# A minibinder interface on a DUF4145 domain-containing protein

The covered surface of this DUF4145 domain-containing protein from Bacillaceae spans a helix with exposed hydrophobic side chains, an acidic stretch studded with aromatic rings, and a patch of β-sheet. A 75-residue minibinder lies across it with three helices.

Target sequence: MVTILTCPHCGNKTPMNLLNRYEKETFVPLGFGDDQAQYNDIFEVFECPVCNDFQLYHTHWNTEEAYFEDYDIYEDGQVLFPLSEKVNSFRLPKSVKSAYESALRVRKIDDVICLISLRRTLEMVCKDKGAVKGQLHQKLNQLQQQNILPPLMGDISKVIKDFGNMAAHGDQVDIDSYIVDAMFRLTNKILEYVYILPGEMNEARFIFEMKTAKTSSSEDSPPNMNTQQKKE

Starting binder sequence: GPLTQRQIYKELAYILERHPEFTDAEVARLVMLFMKHYQVDGFPPSSPEFRRAYERMLRMALSARNYYRELAARR

Structure prediction before any mutation:
């Protein structure tokens, strides 16, 4: 089987040389009959044929998640080594995640395409949050006024304005890597604030609420899977 | 806004990976809290659709918790 990946070292998208593969299978009884859930973790060491460097790649799939119509086991594949700066992407909407990951893939290759992908990422955030009319900076300002976006200082206006000027001229001018880095910092702050931090806060709140709701009740009786119906 | 069942499952699995010690009752409460808060597929909590989604989600969450317990036992 041929695996086409983007090399995390040189950025080339190419068939990789598989050097080693380990697949771990885990079977978990579902508590009735002979039914089992299967969980597979696949670890692969790939060598890039262009730069000869290595990556450790992880793919996970399970029979429970495969029940969902939108399940795509390759969507959750990830590079475990080398380490990278990354936003915890499972909380990103699919369109936002796709655009953001496209920007990451081209970051070392083409600054203009990277900036276009980052702009698209921000457009997808705005669309997801209901700001669909006007220019990008107007949509971001709308979301800031609604406290959906963080208080982003003047940096957001300058970066978006400078990027808009380059796009309008179709320029082949050397793009300063500072602009790309600034755009990434902006994008990462927005993604963290809009998607990641609220998810972390909800997680902490729900665990706390779950633990404290049992103070005076005998809710500790272990449910089996068939008895959870009565919680509705 | 409303989340899909898969999105809620992802949140639950993420928690259960780090908390395989949660009891069945704790997992059941956690599933209910997430489904109500995120308005799973937009179903009202009193609806038959919500009840069916809860039963499925609880089964999946308990399975994930058991999977992570198995991994923890292997060290």
């Amino acid at each position: 089987m041929v695996t086409i990946l983007t090399c995390p070292h040189c950025g080339n998208k190419t068939p990789m040389n598989l050097l080693n593969r380990y697949e771990k299978e885990t079977f978990v009884p579902l508590g009735f009959g002979d039914d089992q859930a299967q969980y597979n973790d696949i670890f692969e060491v790939f060598e890039c044929p262009v730069c000869n460097d290595f990556q450790l790649y992880h793919t996970h799939w399970n029979t429970e998640e495969a029940y969902f119509e939108d399940y795509d086991i390759y969507e959750d594949g990830q590079v475990l080594f080398p380490l990278s700066e990354k936003v915890n992407s499972f909380r990103l909407p699919k369109s936002v995640k796709s655009a953001y990951e496209s920007a990451l893939r081209v970051r070392k290759i083409d600054d203009v395409i990277c900036l276009i992908s980052l702009r698209r990422t921000l457009e997808m955030v705005c669309k997801d949050k209901g700001a669909v009319k006007g220019q990008l900076h107007q949509k971001l300002n709308q979301l800031q006024q609604q406290n959906i976006l963080p208080p982003l200082m003047g940096d957001i206006s300058k970066v978006i304005k400078d990027f808009g000027n380059m796009a309008a001229h179709g320029d082949q001018v050397d793009i300063d890597s500072y602009i790309v880095d600034a755009m990434f910092r902006l994008t990462n702050k927005i993604l963290e604030y809009v998607y990641i931090l609220p998810g972390e806060m909800n997680e902490a709140r729900f665990i706390f609420e779950m633990k404290t709701a049992k103070t005076s009740s005998s809710e500790d009786s272990p449910p089996n899977m068939n008895t959870q119906q009565k919680k509705e | 806004g409303p989340l899909t069942q898969r999105q809620i499952y992802k949140e639950l699995a993420y928690i259960l990976e780090r908390h395989p010690e949660f009891t069945d009752a704790e997992v059941a409460r956690l599933v209910m809290l997430f489904m109500k808060h995120y308005q799973v597929d937009g179903f009202p909590p009193s609806s038959p659709e919500f009840r069916r989604a809860y039963e499925r989600m609880l089964r999946m969450a308990l399975s994930a918790r058991n999977y992570y317990r198995e991994l923890a036992a292997r060290r």

All structures and mutation effects here come from computational prediction rather than measurement. Each candidate mutates the incumbent, the best binder so far, and is compared with it.

## Helix 1 and its charged surroundings

The first candidate changes lysine 10 to glutamine and methionine 60 to alanine, and is computed to be favorable. Gln10 gives up the lysine's salt bridges to target Glu65 and Asp76 but stays against target Phe90. On helix 3, Ala60 still meets target Phe68, while binder Thr4 gains a hydrogen bond to target Asp70. Smaller side chains may let the binder settle differently, though neither mutation can be credited alone. Both carry forward.

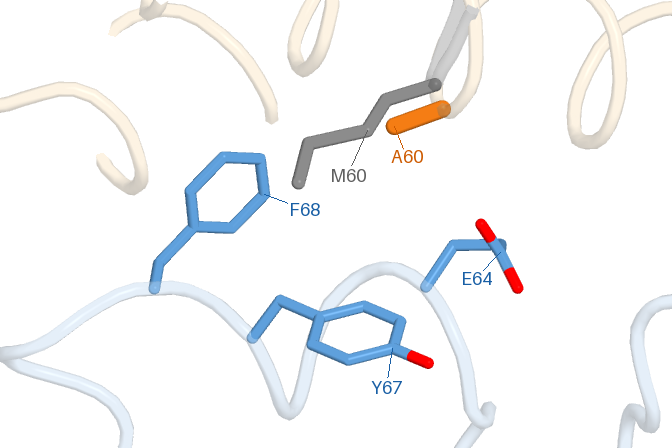
Methionine 60 to alanine beside target Glu64, Tyr67 and Phe68, with the old side chain gray, the new one orange and target residues blue. Only one of the repeated predictions is pictured each time, with dashes for its possible hydrogen bonds; the discussion ignores those that don't recur across predictions.

Arginine 6 to lysine with glutamate 11 to aspartate is computed to be unfavorable. Arg6 lies against target Glu65, Phe68, Asp70 and Tyr71; lysine keeps only Asp70 of these and pairs with target Glu75 and Asp76. Asp11 retains the salt bridge to target Arg91 but sits near the like charge of target Glu203. Both mutations conserve charge, so reach and shape probably matter.

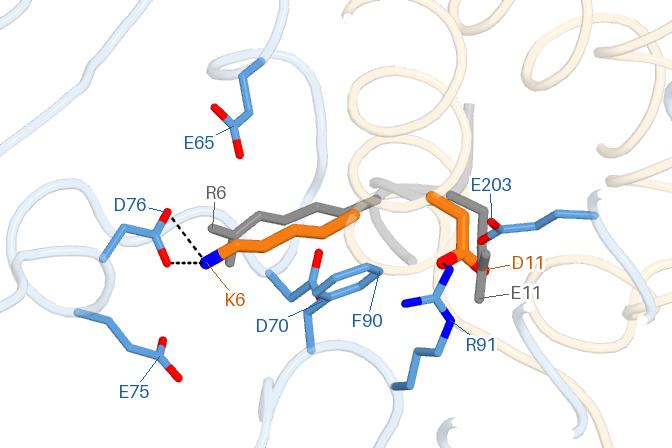
Arginine 6 to lysine and glutamate 11 to aspartate, with target Glu65, Asp70, Glu75, Asp76, Phe90, Arg91 and Glu203.

Pairing glutamate 11 to aspartate with glutamate 70 to methionine also computes as unfavorable. Asp11 stops packing against target Phe90 and again approaches target Glu203, while position 70 shifts from Thr26 to Val28 on the target's sheet. The shared aspartate is a plausible cause of both results, but is never tested alone.

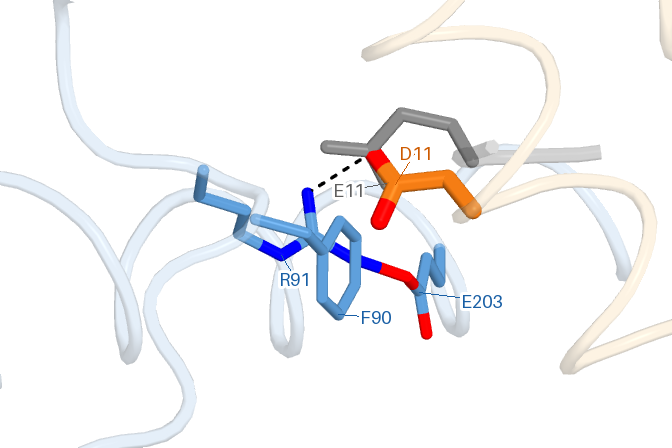
Glutamate 11 to aspartate, with target Phe90, Arg91 and Glu203.

## The contact faces of helices 2 and 3

Phenylalanine 34 to asparagine is computed to be strongly unfavorable. In the incumbent, this helix 2 ring rests on target Phe206; with asparagine, the binder cannot be placed reliably on the target. A small polar amide presumably cannot replace the ring's hydrophobic surface.

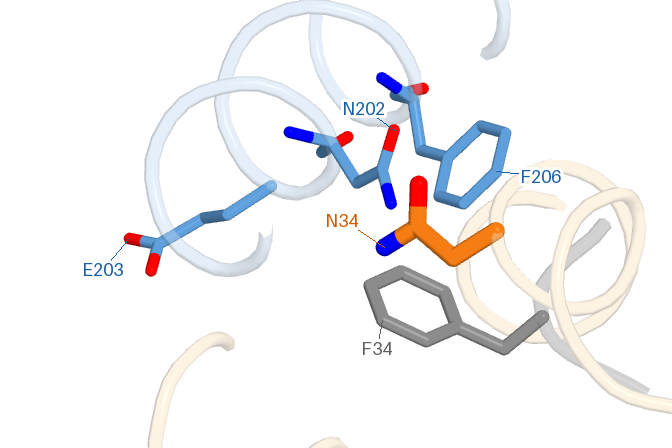
Phenylalanine 34 to asparagine, overlaid on the incumbent's pose, with target Asn202, Glu203 and Phe206.

For methionine 57 to aspartate with arginine 59 to isoleucine, the computed effect is strongly unfavorable. Met57 touches target Phe68, whereas Asp57 finds no stable partner. Ile59 loses the arginine's salt bridge to target Glu64 and only grazes target Leu30. The binder shifts, and helix 1 loses contacts too. Making helix 3 more negative probably suits this acidic region poorly.

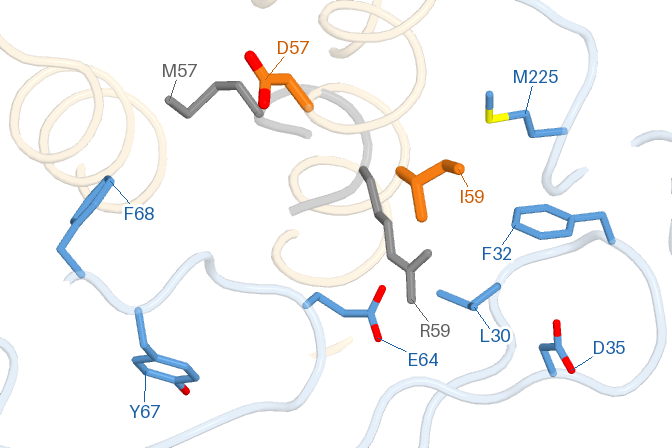
Arginine 59 to isoleucine and methionine 57 to aspartate, with target residues including Leu30, Glu64 and Phe68.

Histidine 37 to tryptophan plus serine 63 to tryptophan comes out unfavorable in the computation. Trp37 lies against target Arg205 and Phe206 but lacks the histidine's hydrogen bond to target Asn202. Trp63 spreads over the sheet and loses the serine's hydrogen bond to target Tyr39. The added bulk apparently does not repay the lost polar contacts.

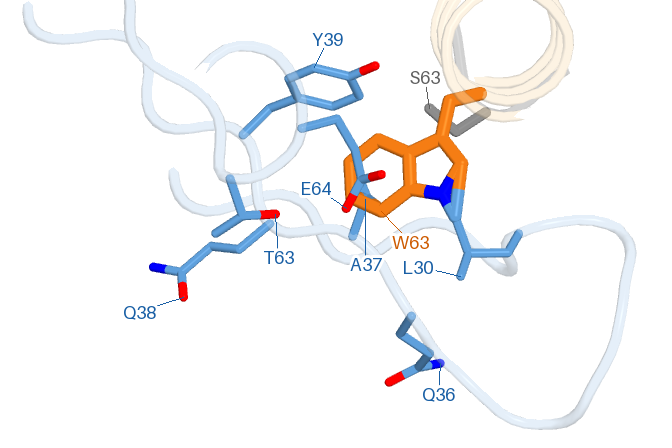
Serine 63 to tryptophan, with target residues including Leu30, Gln36, Ala37, Tyr39 and Glu64.

The candidate with glutamine 10 to asparagine and leucine 30 to methionine is computed to be strongly unfavorable. Asn10 still touches target Phe90, and Met30 meets the same target residues as the leucine: Phe206, Ile207 and Met210. Binder Arg29 loses contact with target Lys214, but the contacts do not explain so large an effect.

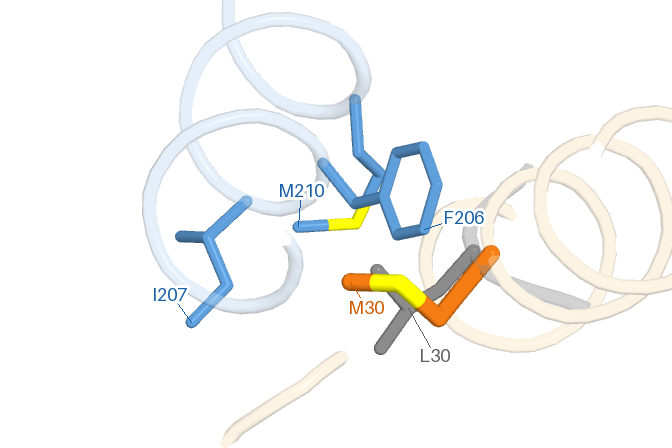
Leucine 30 to methionine, with target Phe206, Ile207 and Met210.

Returning alanine 60 to methionine while changing asparagine 66 to arginine is computed to be roughly neutral. Arg66 does what the asparagine does, touching target Val28 and hydrogen bonding to the backbone of target Pro29. Met60 adds contact with target Glu64, while binder Arg59 loses its salt bridge to that residue. Gains and losses may cancel, and the incumbent stays.

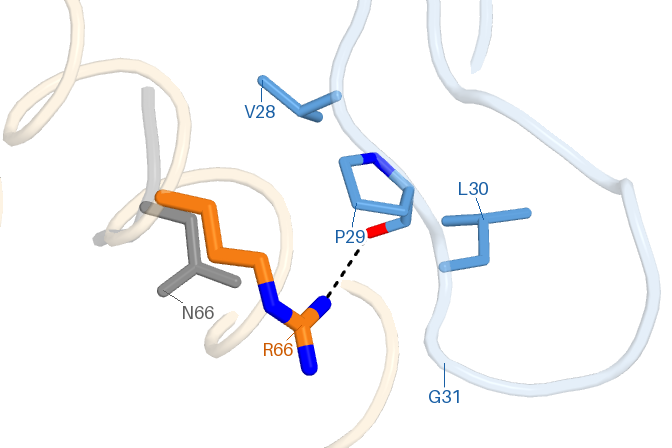
Asparagine 66 to arginine, with target Val28, Pro29, Leu30 and Gly31.

Together, leucine 33 to phenylalanine and alanine 60 to proline give an unfavorable prediction. Both positions keep their partners, but binder Arg29 loses its hydrogen bond to the backbone of target Met210, and binder Leu30 leaves target Ile207. The ring may crowd its neighbors, and proline, lacking a backbone NH, may strain helix 3.

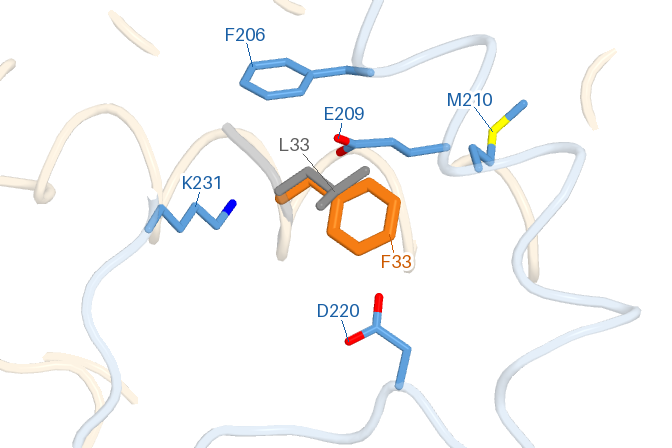
Leucine 33 to phenylalanine, with target residues including Phe206, Glu209 and Met210.

Arginine 59 to methionine with tyrosine 67 to isoleucine is computed to be unfavorable. Met59 adds contact with target Phe32 but cannot form the salt bridge to target Glu64. Ile67 keeps target Val28 and Tyr39, losing target Thr26, His60 and the hydrogen bond to Asp41. Purely hydrophobic replacements seem a poor match for this partly acidic surface.

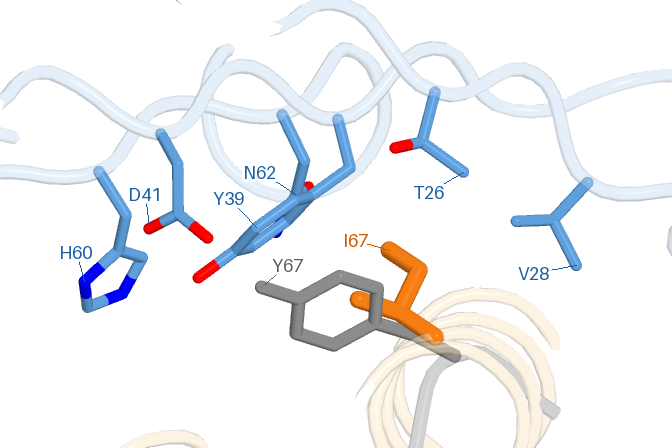
Tyrosine 67 to isoleucine, with target Thr26, Val28, Tyr39, Asp41, His60 and Asn62.

## The binder's loops and the target helix around Phe206

Computation finds tyrosine 14 to leucine with phenylalanine 34 to tryptophan unfavorable. Leu14 stays on target Phe90, and Trp34 extends beyond target Phe206 to Asn202 and Glu203. However, binder Phe22 loses target Met210, and binder Glu26 loses its salt bridge to target Lys211. The larger ring may displace the binder along this helix, though the leucine could also contribute.

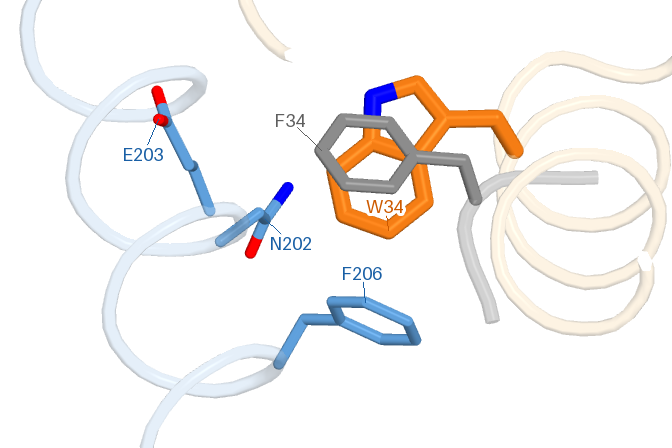
Phenylalanine 34 to tryptophan, with target Asn202, Glu203 and Phe206.

On its own, phenylalanine 22 to tyrosine is computed to be unfavorable. From the loop before helix 2, Phe22 touches target Met210 and Lys211. Tyrosine keeps only the methionine, and binder Leu30 loses target Ile207. The added hydroxyl may disturb close hydrophobic packing here.

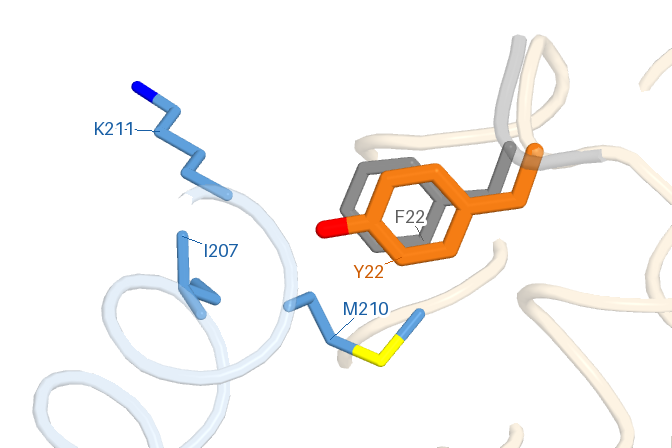
Phenylalanine 22 to tyrosine, with target Ile207, Met210 and Lys211.

Serine 46 to histidine leaves the prediction essentially unchanged and is not kept. Neither side chain makes lasting contact with the target from this loop, which probably explains the indifference despite some contact changes elsewhere.

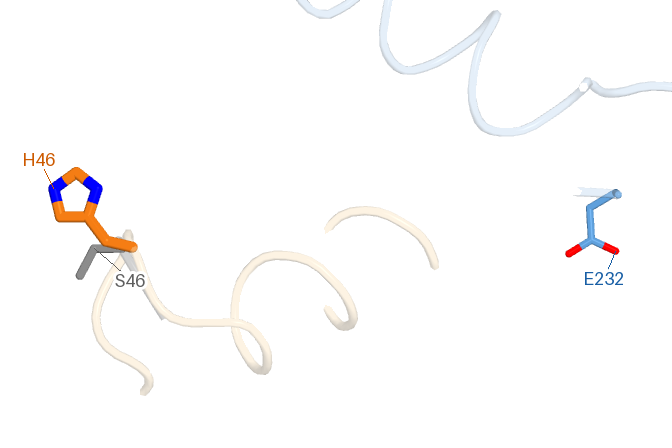
Serine 46 to histidine, with target Glu232.

Phenylalanine 34 to tyrosine is computed to be favorable and joins the incumbent. The ring still rests on target Phe206, and no new hydrogen bond appears, so the contacts leave the gain unexplained. Given the asparagine and tryptophan candidates, a six-membered aromatic ring may be the best fit here.

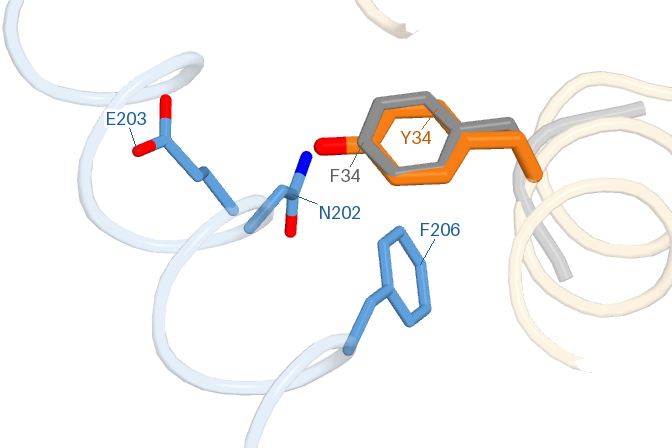
Phenylalanine 34 to tyrosine, with target Asn202, Glu203 and Phe206.

With isoleucine 15 to alanine and arginine 74 to lysine, the computed effect is favorable, and both carry forward. Ala15 keeps target Glu203 but releases target Ile207, which binder Phe22 now touches. Lys74 stops packing against target Lys24, though the like charges remain close. Binder His37 also gains a hydrogen bond to target Asn202. Trimming position 15 may help its neighbors seat, but the two mutations are not tested separately.

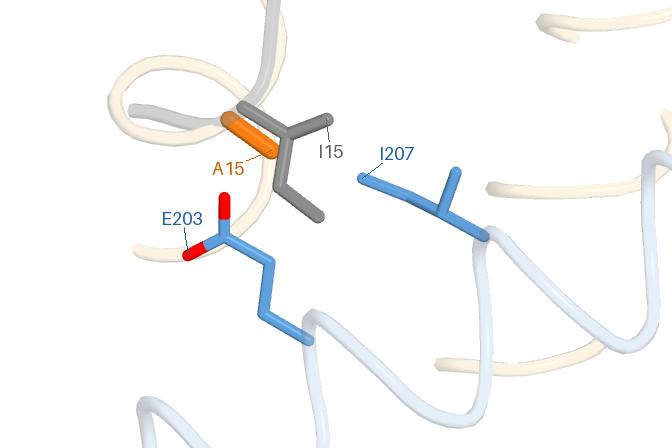
Isoleucine 15 to alanine, with target Glu203 and Ile207.

Arginine 29 to methionine plus leucine 33 to valine is computed to be unfavorable. Met29 settles against target Met210 and Ala213, which the arginine only brushes, but Val33 no longer reaches that methionine, and binder His37 loses target Asn202. Valine's shorter reach and lower helix propensity may outweigh the new packing.

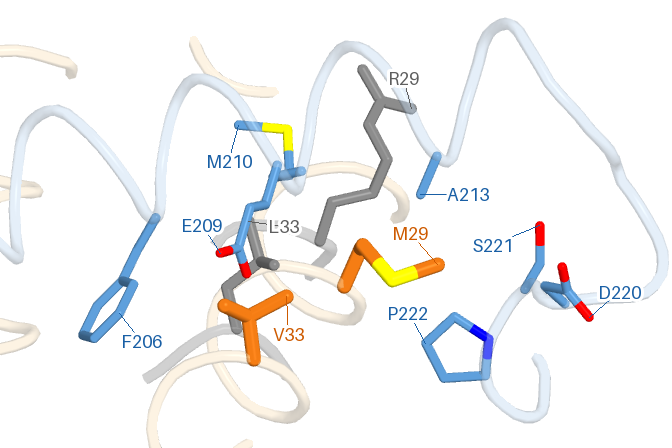
Leucine 33 to valine and arginine 29 to methionine, with target residues including Phe206, Glu209, Met210 and Ala213.

## The interface as a whole

The best design differs from the start at Gln10, Ala15, Tyr34, Ala60 and Lys74. It is computed to be far more favorable than the starting binder, and its interface is predicted with confidence.

Final binder sequence: GPLTQRQIYQELAYALERHPEFTDAEVARLVMLYMKHYQVDGFPPSSPEFRRAYERMLRAALSARNYYRELAAKR

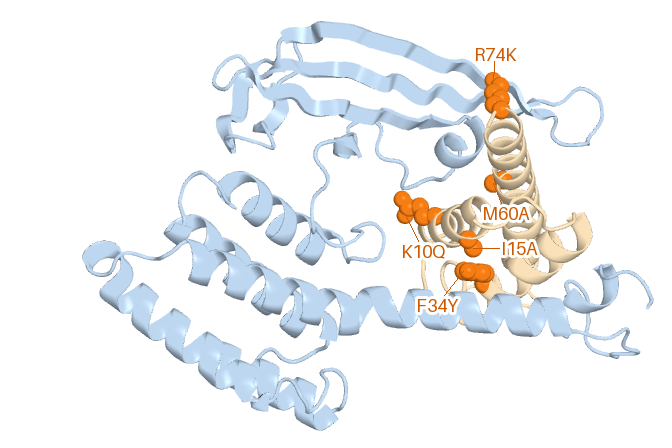
The final complex, with the target pale blue, the binder pale orange and side chains that differ from the start as orange spheres.

Against the target helix bearing Phe206, Ile207 and Met210, the predictions favor a closely fitted hydrophobic binder face: phenylalanine at 22, leucines at 30 and 33, and tyrosine at 34. Positions 22 and 34 have the clearest evidence, since the other preferences come from paired mutations.

Around that face, the predictions favor binder side chains that combine packing with polar contacts: arginines at 6 and 59 for the acidic stretch, glutamate at 11 for target Arg91, histidine at 37 for target Asn202, and tyrosine at 67 for target Asp41. Glutamine at 10 and small residues at 15, 60 and 63 accompany the best results.

The predictions argue against a small polar residue at 34, a hydroxyl on the ring at 22, added negative charge or proline in the middle of helix 3, and trading hydrogen bonds for bulk. Even conservative substitutions can be costly on this surface when they alter a side chain's reach or shape.